# Tuning an antibody Fv against an anti-sigma factor antagonist

Target, an anti-sigma factor antagonist from a Chloroflexota bacterium: MSHSAFSDPHRIQYFEVIGRVDGTNTVSLFETLDKAIANGFTQLILDLNGVVYINSAGLRELVMIFKRVQQKGGMLHIANPSDYVKTVLELVGLDTLFEIHTNFSLDLLNLSRDNGSILHPQICYLS

Starting antibody Fv: VH: EVKLEESGGGLVQPGGSMKLSCVASGFDFDYSYMNWVRQSPEKGLEWVAEISIKGDDPVTYYAESVKGRFTISSDKSKRSVYLQMNNLRAEDTGIYFCSLLLGEKRYWGQGTLVTVSS VL: QAVVTQESALTTSPGETVTLTCRSSTGADIEVNPANWVQEKPDHLFTGLIGGTTNRFPGVPARFSGSLIGDKAALTITGAQTDDEAIYFCALDLVFYIVFGGGTKLTVL

This is the structural model for those sequences.
Amino acid sequence: MSHSAFSDPHRIQYFEVIGRVDGTNTVSLFETLDKAIANGFTQLILDLNGVVYINSAGLRELVMIFKRVQQKGGMLHIANPSDYVKTVLELVGLDTLFEIHTNFSLDLLNLSRDNGSILHPQICYLS
Amino acid sequence: EVKLEESGGGLVQPGGSMKLSCVASGFDFDYSYMNWVRQSPEKGLEWVAEISIKGDDPVTYYAESVKGRFTISSDKSKRSVYLQMNNLRAEDTGIYFCSLLLGEKRYWGQGTLVTVSS
Amino acid sequence: QAVVTQESALTTSPGETVTLTCRSSTGADIEVNPANWVQEKPDHLFTGLIGGTTNRFPGVPARFSGSLIGDKAALTITGAQTDDEAIYFCALDLVFYIVFGGGTKLTVL
């Protein structure tokens, strides 16, 4: 885990994603992440441990969020992708676009809570 | 019901400019992916550009053949997507379609003809 | 860059079953990049038929179905009608762009 990326804990927002990231149900995911960007969170962590399926339409949503965070000087972090999700990322050529963390947990951040609920997971259930 | 209506095509000289419009209804415009696709006898269907209409800073992508010459944009208040085409070439001749990917389904407008000829 | 290949032409007769195929140069990843089937009729009239590889668009006749056959997306017309004579395009939705096949001209005699 890169310490420099997480040096400012009040700019970090963590999300767990559970289900399918396939473009048919990702509007709520985008709205949630976009709200975090609008509130000044520049380091978004998206934990994909619960993601069982991903396709190009779902990845398009993630790329859009990545671009918006990058415009604000931040980063979209992908945590705990399965071997399947990693393979899809490699296949579509996105494995080097995102900063990817394996074996991530909030305990590894060792961050004190400040001015927000940055260390509390937000869970996005996708059908 | 999703509806897409293109306009703005016509005859233009090489090196000229033209702006296409697409008016859209029947879906959540603010969270959509809108595309321009063109058809020509030589190349068949060819993707031109995409705009991801999310928030105030939409994200855009372009085919290599049009990059630097074409600009896709949107106006949420008019529920419209535009394609500004500059420095037009004969190979840009074709029927230009506005296209929407919503979930897994793709919707098409009726097309507008662009002819680039002396 | 991905290339999408379709049969250039097929001929069938009214009442017969015909299958059009769509293959990506990148192989069996049609599930990752969902296929769309679009019908073109005279005067460049495009009508979406199938999205997400298998999902028929509302209002499309039930004789049109989409499937995966091996590493190919397939459009099957069960009980073809003379009005089905058209050009059928396969499109793959990639992350940043769309790749179209060359289209299959279906003749119904």

The site spans helical stretches of the target around Phe30, Arg60 and Val88, together with nearby loop residues such as Thr24 and Asn55. It mixes nonpolar side chains with acidic and basic ones.

Binder residues are marked HC (heavy chain) or LC (light chain), and unmarked residues belong to the target. Numbering runs sequentially along each chain shown, not by an antibody scheme. All structures and outcomes here are computed predictions, untested by experiment.

## Round 1: HC p.Lys54Tyr

HC Lys54, in CDR-H2, lies against Phe30 and Met64 and forms a salt bridge with Glu61. If I introduce tyrosine here, does predicted binding go down?

Prediction: No, it goes up, and this variant becomes the current lead. HC Tyr54 keeps both nonpolar contacts, reaches Asp34 and Arg68, and hydrogen-bonds to Asp34 and the Phe30 backbone. The broad ring probably suits this partly nonpolar patch well enough to offset losing both the salt bridge and the HC Tyr33 hydrogen bond to Glu61.

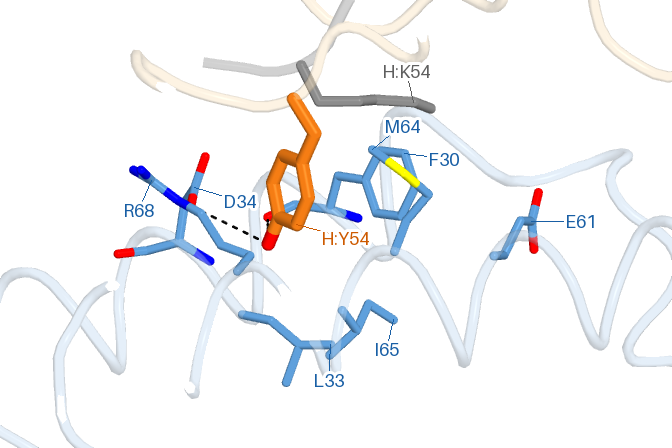
HC p.Lys54Tyr, with the old side chain gray, the new one orange, and target residues including Phe30, Asp34, Glu61 and Met64 blue. These views use one predicted model apiece and draw its polar contacts as dashes; the text counts only contacts that most of the models share.

## Round 2: LC p.Glu31Lys

LC Glu31, in CDR-L1, makes a backbone hydrogen bond to Tyr53. Would reversing its charge with lysine be expected to mature affinity?

Prediction: No, modelled affinity stays roughly flat, so the current lead stands. LC Lys31 only grazes Tyr53, while LC Asn33 gains contact with Ser56. Charge seems to matter little here, perhaps because the original bond used the backbone.

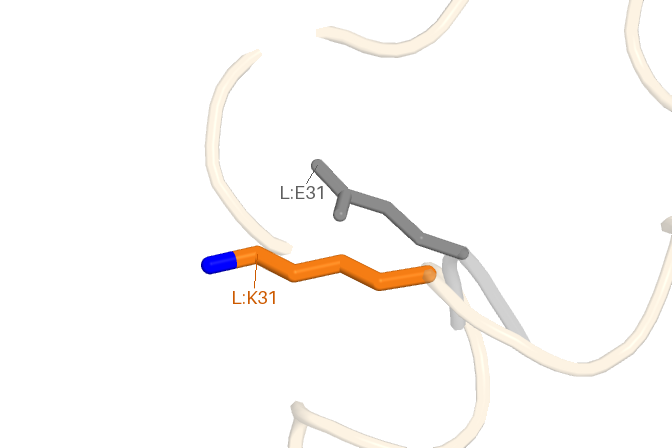
LC p.Glu31Lys, with no target residue near enough to draw.

## Round 3: HC p.Leu102Gln + HC p.Gly103Asn + LC p.Val95Ile

In CDR-H3, HC Leu102 has no consistent contact and HC Gly103 brushes Gly23 and Thr24. LC Val95, in CDR-L3, nestles among Ser56, Leu59, Arg60, Val92 and Leu94, with a backbone hydrogen bond to Arg60. Do the three changes make a better or a worse predicted binder?

Prediction: A better binder is predicted, and all three carry forward. HC Asn103 rests on Thr24, and neighboring HC Glu104 gains contacts with Gly23 and Ala57, although HC Tyr54 loses its hydrogen bonds. HC Gln102 finds no steady partner, and LC Ile95 repeats valine's contacts. A closer CDR-H3 fit may explain the gain, but this round cannot credit any single change.

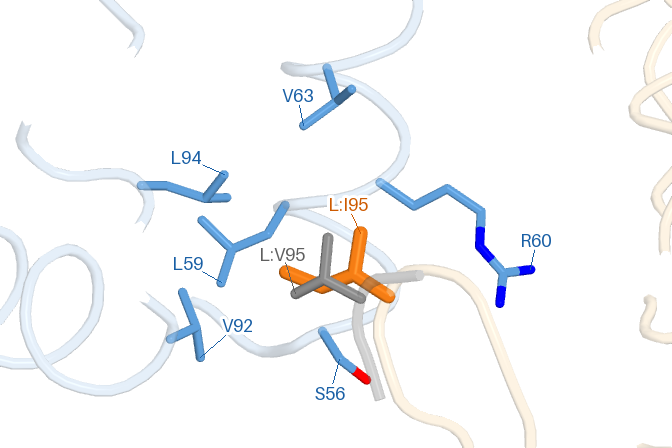
LC p.Val95Ile among target Ser56, Leu59, Arg60, Val63, Val92 and Leu94.

## Round 4: HC p.Tyr54Met + HC p.Glu104Asp + LC p.Val32Ile

HC Tyr54 now rests on Phe30. HC Glu104 touches Gly23, Thr24 and Ala57, hydrogen-bonds to Asn55 and the Gly23 backbone, and sits near like-charged Asp22. LC Val32, in CDR-L1, touches Asn55, Val88 and Leu91 and pairs backbones with Ser56. Does this combination reduce predicted affinity?

Prediction: No, computed affinity seems steady, and the changes are not kept. HC Met54 covers Phe30 and Met64, the shorter HC Asp104 retains only Thr24, and LC Ile32 preserves valine's contacts. Each change may be tolerated, or gains and losses may cancel.

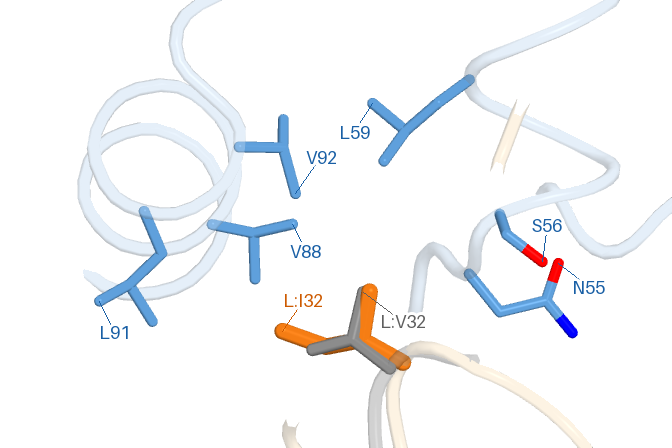
LC p.Val32Ile beside target Asn55, Ser56, Val88 and Leu91.

## Round 5: HC p.Glu50Pro + HC p.Leu101Met + LC p.Asp93Gly

HC Glu50, in CDR-H2, forms a salt bridge with Arg60, which HC Leu101 in CDR-H3 just brushes. LC Asp93, in CDR-L3, makes a backbone hydrogen bond to Ser56. Judge the triple variant: does predicted binding drop?

Prediction: Yes, it drops sharply, and the current lead stays. The variant cannot be placed reliably on the target. Proline removes the charge facing Arg60, and either proline or glycine could disturb the backbone, but their effects cannot be separated from each other or from methionine's.

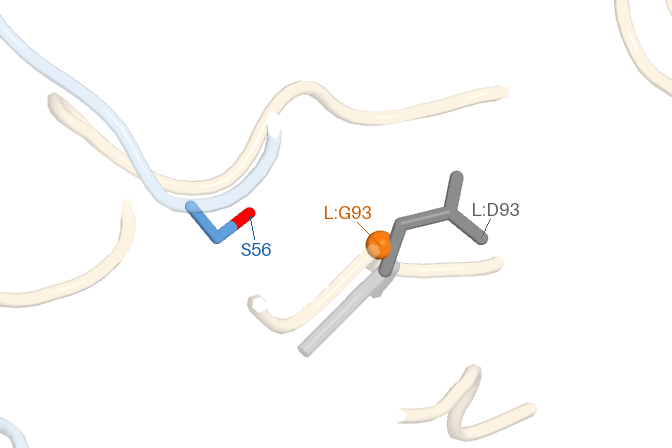
LC p.Asp93Gly near target Ser56, with the variant overlaid on the earlier design's pose.

## Round 6: LC p.Pro34Asp

LC Pro34, in CDR-L1, sits against Asn55. If I introduce aspartate, does predicted binding go down?

Prediction: Yes, it falls steeply, and proline stays. LC Asp34 makes a backbone hydrogen bond to Ser56 but gives up the Asn55 contact. New salt bridges appear elsewhere, yet HC Glu104 loses Gly23 and HC Tyr61 loses its hydrogen bond to Lys67. Proline's rigid ring may hold a loop shape that the wider interface depends on.

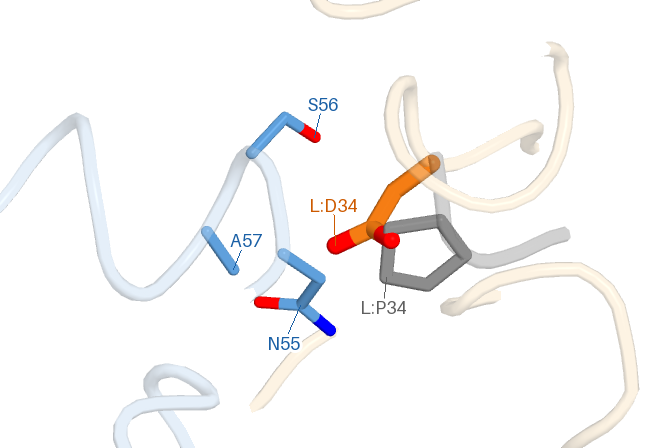
LC p.Pro34Asp beside target Asn55, Ser56 and Ala57.

## Round 7: HC p.Leu101Lys

HC Leu101 makes only glancing contact with Arg60. Would lysine at this CDR-H3 position be expected to mature affinity?

Prediction: Yes, it matures modelled affinity and joins the current lead. HC Lys101 puts a positive charge near the positive Arg60, so its own contacts do not explain the gain. The benefit may be indirect: HC Tyr31 regains Val27, HC Tyr54 again hydrogen-bonds to Asp34, and HC Glu104 no longer sits close to Asp22, though it loses its hydrogen bond to Gly23.

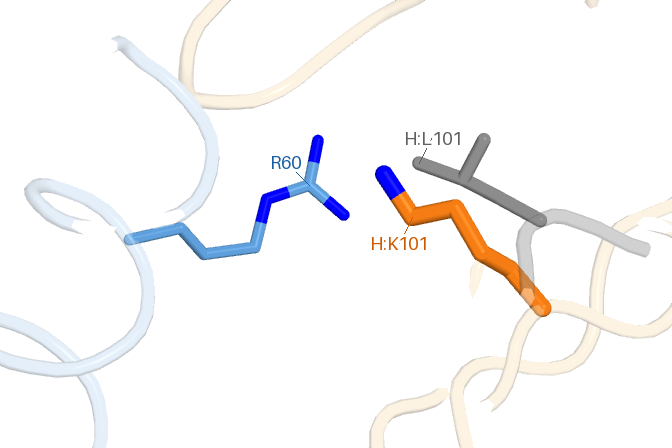
HC p.Leu101Lys beside target Arg60.

## Round 8: LC p.Ile95Arg

LC Ile95 fits against Ser56, Leu59, Arg60 and Val92, its backbone hydrogen-bonded to Arg60. Does arginine here make a better or a worse predicted binder?

Prediction: A much worse binder is predicted, so isoleucine stays. No dependable binding arrangement emerges. A long, positive side chain probably fits poorly against nonpolar Leu59 and Val92, and Arg60 may repel it.

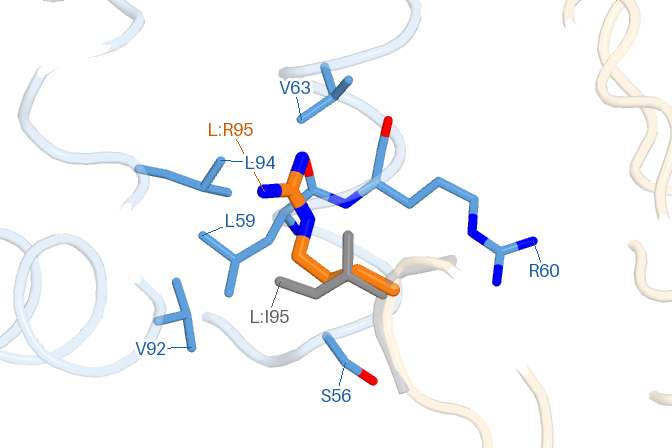
LC p.Ile95Arg overlaid on the earlier design's pose, among target Ser56, Leu59, Arg60 and Val92.

## Round 9: HC p.Tyr31His

HC Tyr31, in CDR-H1, lies across Val27, Phe30 and Glu31 and hydrogen-bonds to Asp34. Does histidine here reduce predicted affinity?

Prediction: Yes, computed affinity seems to decrease greatly, and the change is dropped. HC His31 holds no steady contact, and HC Asp56 loses its salt bridges to Arg68 and Lys72. The smaller, more polar ring probably cannot cover this helix face, which may also unsettle neighboring CDR-H2.

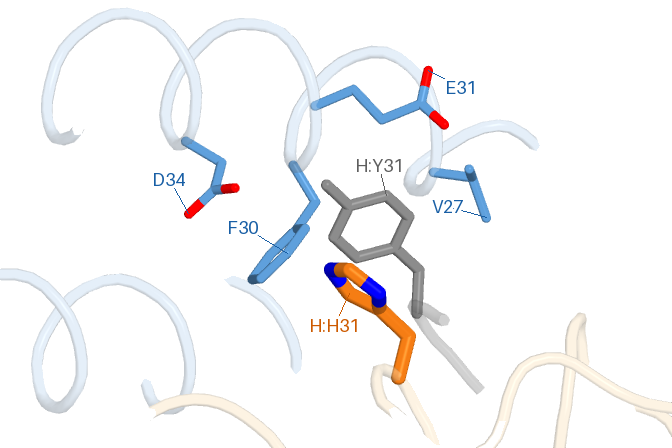
HC p.Tyr31His facing target Val27, Phe30, Glu31 and Asp34.

## Round 10: HC p.Gly55Arg

HC Gly55, in CDR-H2, lightly touches Arg68 and Gln71. Judge the arginine variant: does predicted binding drop?

Prediction: Yes, it drops heavily, and glycine remains. The modelled complex is too uncertain to show new contacts. Arginine may be repelled by Arg68 and Lys72, or the loop may need glycine's small size and backbone freedom.

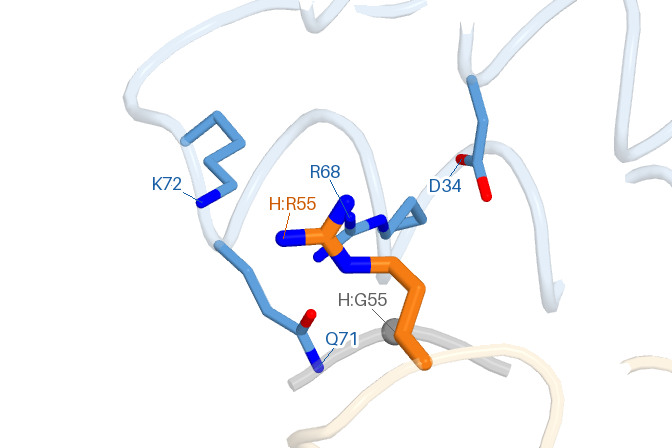
HC p.Gly55Arg overlaid on the earlier design's pose, near target Asp34, Arg68, Gln71 and Lys72.

## Round 11: LC p.Ile95Val

LC Ile95 contacts Ser56, Leu59, Arg60 and Val92. If I restore the starting valine, one carbon smaller, does predicted binding go down?

Prediction: No, it holds about steady, and the current lead keeps isoleucine. LC Val95 makes the same contacts, so either branched nonpolar residue seems adequate. This suggests that the gain in round 3 comes from one or both HC changes.

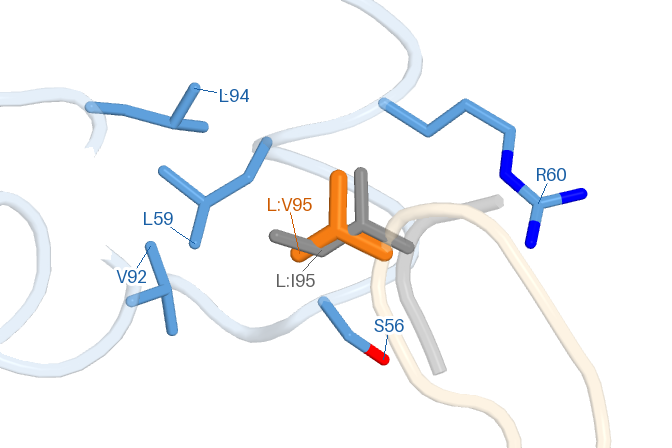
LC p.Ile95Val among target Ser56, Leu59, Arg60, Val92 and Leu94.

## Round 12: HC p.Tyr31Met

HC Tyr31 covers Val27, Phe30 and Glu31 while hydrogen-bonding to Asp34. Would a flexible, nonpolar methionine be expected to mature affinity?

Prediction: No, it severely erodes modelled affinity, and tyrosine stays. HC Met31 touches only Val27, HC Tyr54 loses its hydrogen bond to Asp34, and the HC Asp56 salt bridges disappear again. Together with the histidine result, this suggests that the position favors tyrosine's combination of a broad ring and a hydroxyl.

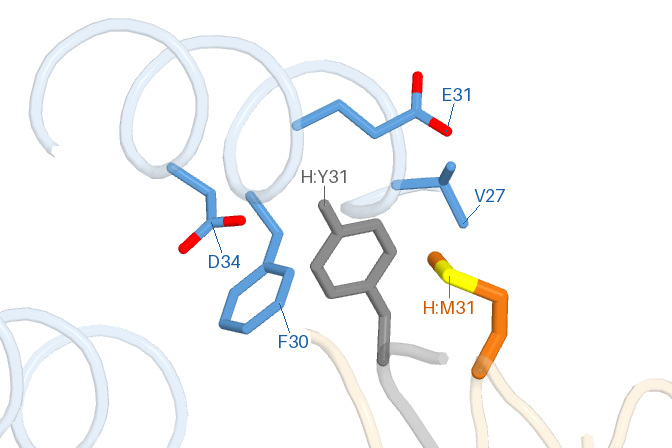
HC p.Tyr31Met facing target Val27, Phe30, Glu31 and Asp34.

## Round 13: HC p.Tyr33Asp

HC Tyr33, in CDR-H1, leans against Arg60. Does aspartate here make a better or a worse predicted binder?

Prediction: A far worse binder is predicted, with no trustworthy placement on the target, so the current lead stands. Although aspartate could in principle pair with arginine, it removes the aromatic surface against Arg60 and may be repelled by nearby Glu61.

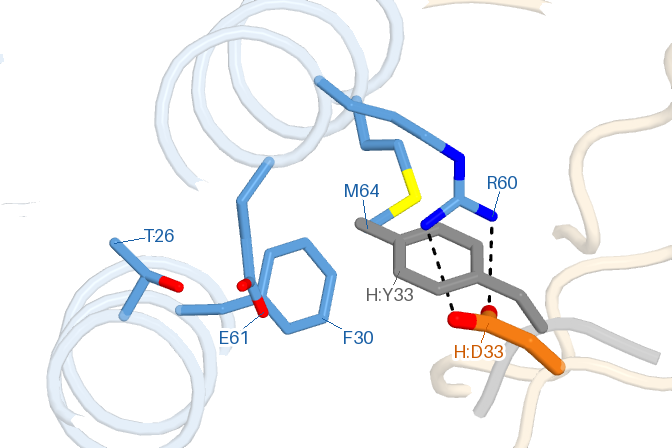
HC p.Tyr33Asp with target Thr26, Phe30, Arg60, Glu61 and Met64.

## Round 14: HC p.Glu104His + LC p.Leu94Gln + LC p.Ile95Asn

HC Glu104 touches Gly23, Thr24 and Ala57. In CDR-L3, LC Leu94 and LC Ile95 both make backbone hydrogen bonds to Arg60, and the latter also lies against Ser56, Leu59 and Val92. Does this combination reduce predicted affinity?

Prediction: Yes, computed affinity seems to decrease sharply, and none of the changes is kept. The binder's position becomes uncertain. A polar asparagine against Leu59 and Val92 is one plausible cause, but either other change could contribute.

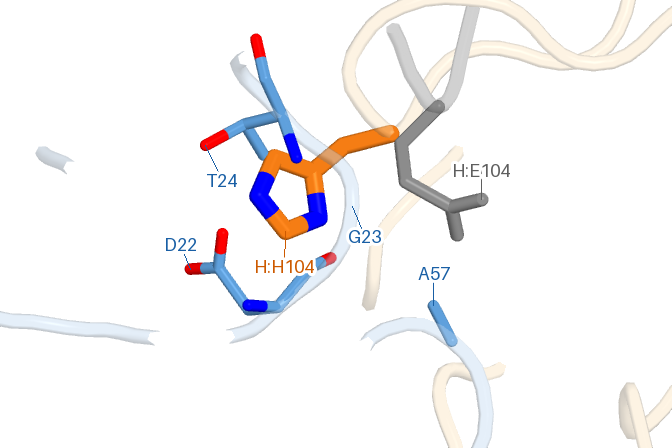
HC p.Glu104His overlaid on the earlier design's pose, near target Asp22, Gly23, Thr24 and Ala57.

## Round 15: HC p.Tyr54Lys

HC Tyr54 contacts Phe30, Asp34, Met64 and Arg68, with a hydrogen bond to Asp34. Judge the return to the starting lysine: does predicted binding drop?

Prediction: Yes, it drops a long way, and tyrosine is retained. HC Lys54 touches only Phe30 and does not recover its Glu61 salt bridge. HC Tyr31 loses its bond to Asp34, and HC Asp56 loses its salt bridges. Since methionine is tolerated within round 4's combination, a bulky, uncharged side chain may be what matters most here.

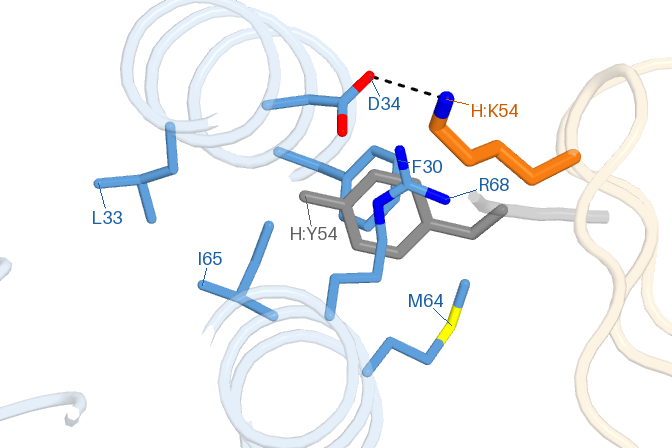
HC p.Tyr54Lys near target Phe30, Asp34, Met64 and Arg68.

## Round 16: LC p.Val32Leu

LC Val32 touches Val88 and hydrogen-bonds to Ser56 through its backbone. If I introduce leucine, does predicted binding go down?

Prediction: No, it stays comparable, and the current lead is unchanged. LC Leu32 trades Val88 for Asn55 but keeps the backbone pairing with Ser56. That pairing, also present with isoleucine, may matter more than the exact nonpolar side chain.

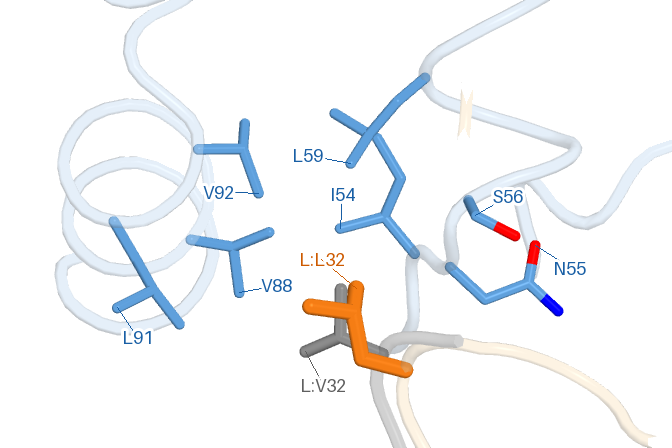
LC p.Val32Leu beside target Asn55, Ser56, Val88 and Leu91.

## The overall best design

The best design comes from round 7 and carries HC p.Lys54Tyr + HC p.Leu101Lys + HC p.Leu102Gln + HC p.Gly103Asn + LC p.Val95Ile. It is predicted to bind far better than the start, with a confidently modelled interface.

Final sequence: VH: EVKLEESGGGLVQPGGSMKLSCVASGFDFDYSYMNWVRQSPEKGLEWVAEISIYGDDPVTYYAESVKGRFTISSDKSKRSVYLQMNNLRAEDTGIYFCSLKQNEKRYWGQGTLVTVSS VL: QAVVTQESALTTSPGETVTLTCRSSTGADIEVNPANWVQEKPDHLFTGLIGGTTNRFPGVPARFSGSLIGDKAALTITGAQTDDEAIYFCALDLIFYIVFGGGTKLTVL

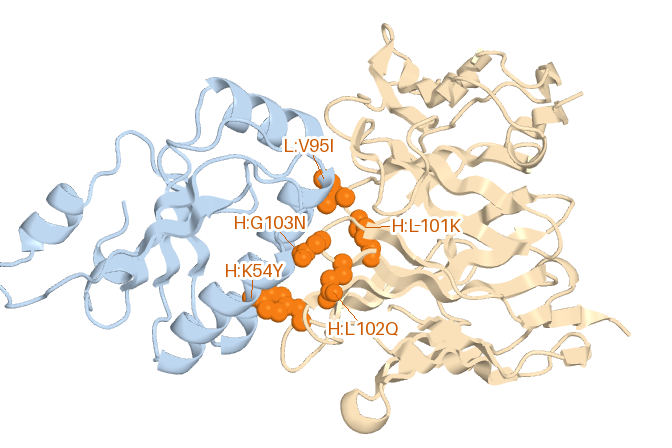
The whole final complex, with the target pale blue, the binder pale orange, and side chains that differ from the start as orange spheres.

## What this target wants from a binder

The predictions favor tyrosines at HC 31 and HC 54, covering the surface around Val27, Phe30 and Met64 and hydrogen-bonding to Asp34. Next to them, they favor keeping HC Gly55, whose acidic neighbor HC Asp56 pairs with Arg68 and Lys72.

Around Arg60, the favored design supplies an aromatic HC Tyr33, an acidic HC Glu50 and backbone hydrogen bonds from CDR-L3, with valine or isoleucine at LC 95 against Leu59 and Val92. HC Glu50 is never changed alone, so its role is less certain.

In CDR-H3, the predictions favor HC Lys101, for unclear reasons, and the polar pair HC Gln102 and HC Asn103, which ends up along Thr24 to Val27. In CDR-L1 they favor LC Pro34, while LC 31 accepts either charge and LC 32 accepts similar nonpolar residues.

The predictions argue against positive side chains at HC 54, HC 55 and LC 95, aspartate at HC 33 or LC 34, and histidine or methionine at HC 31.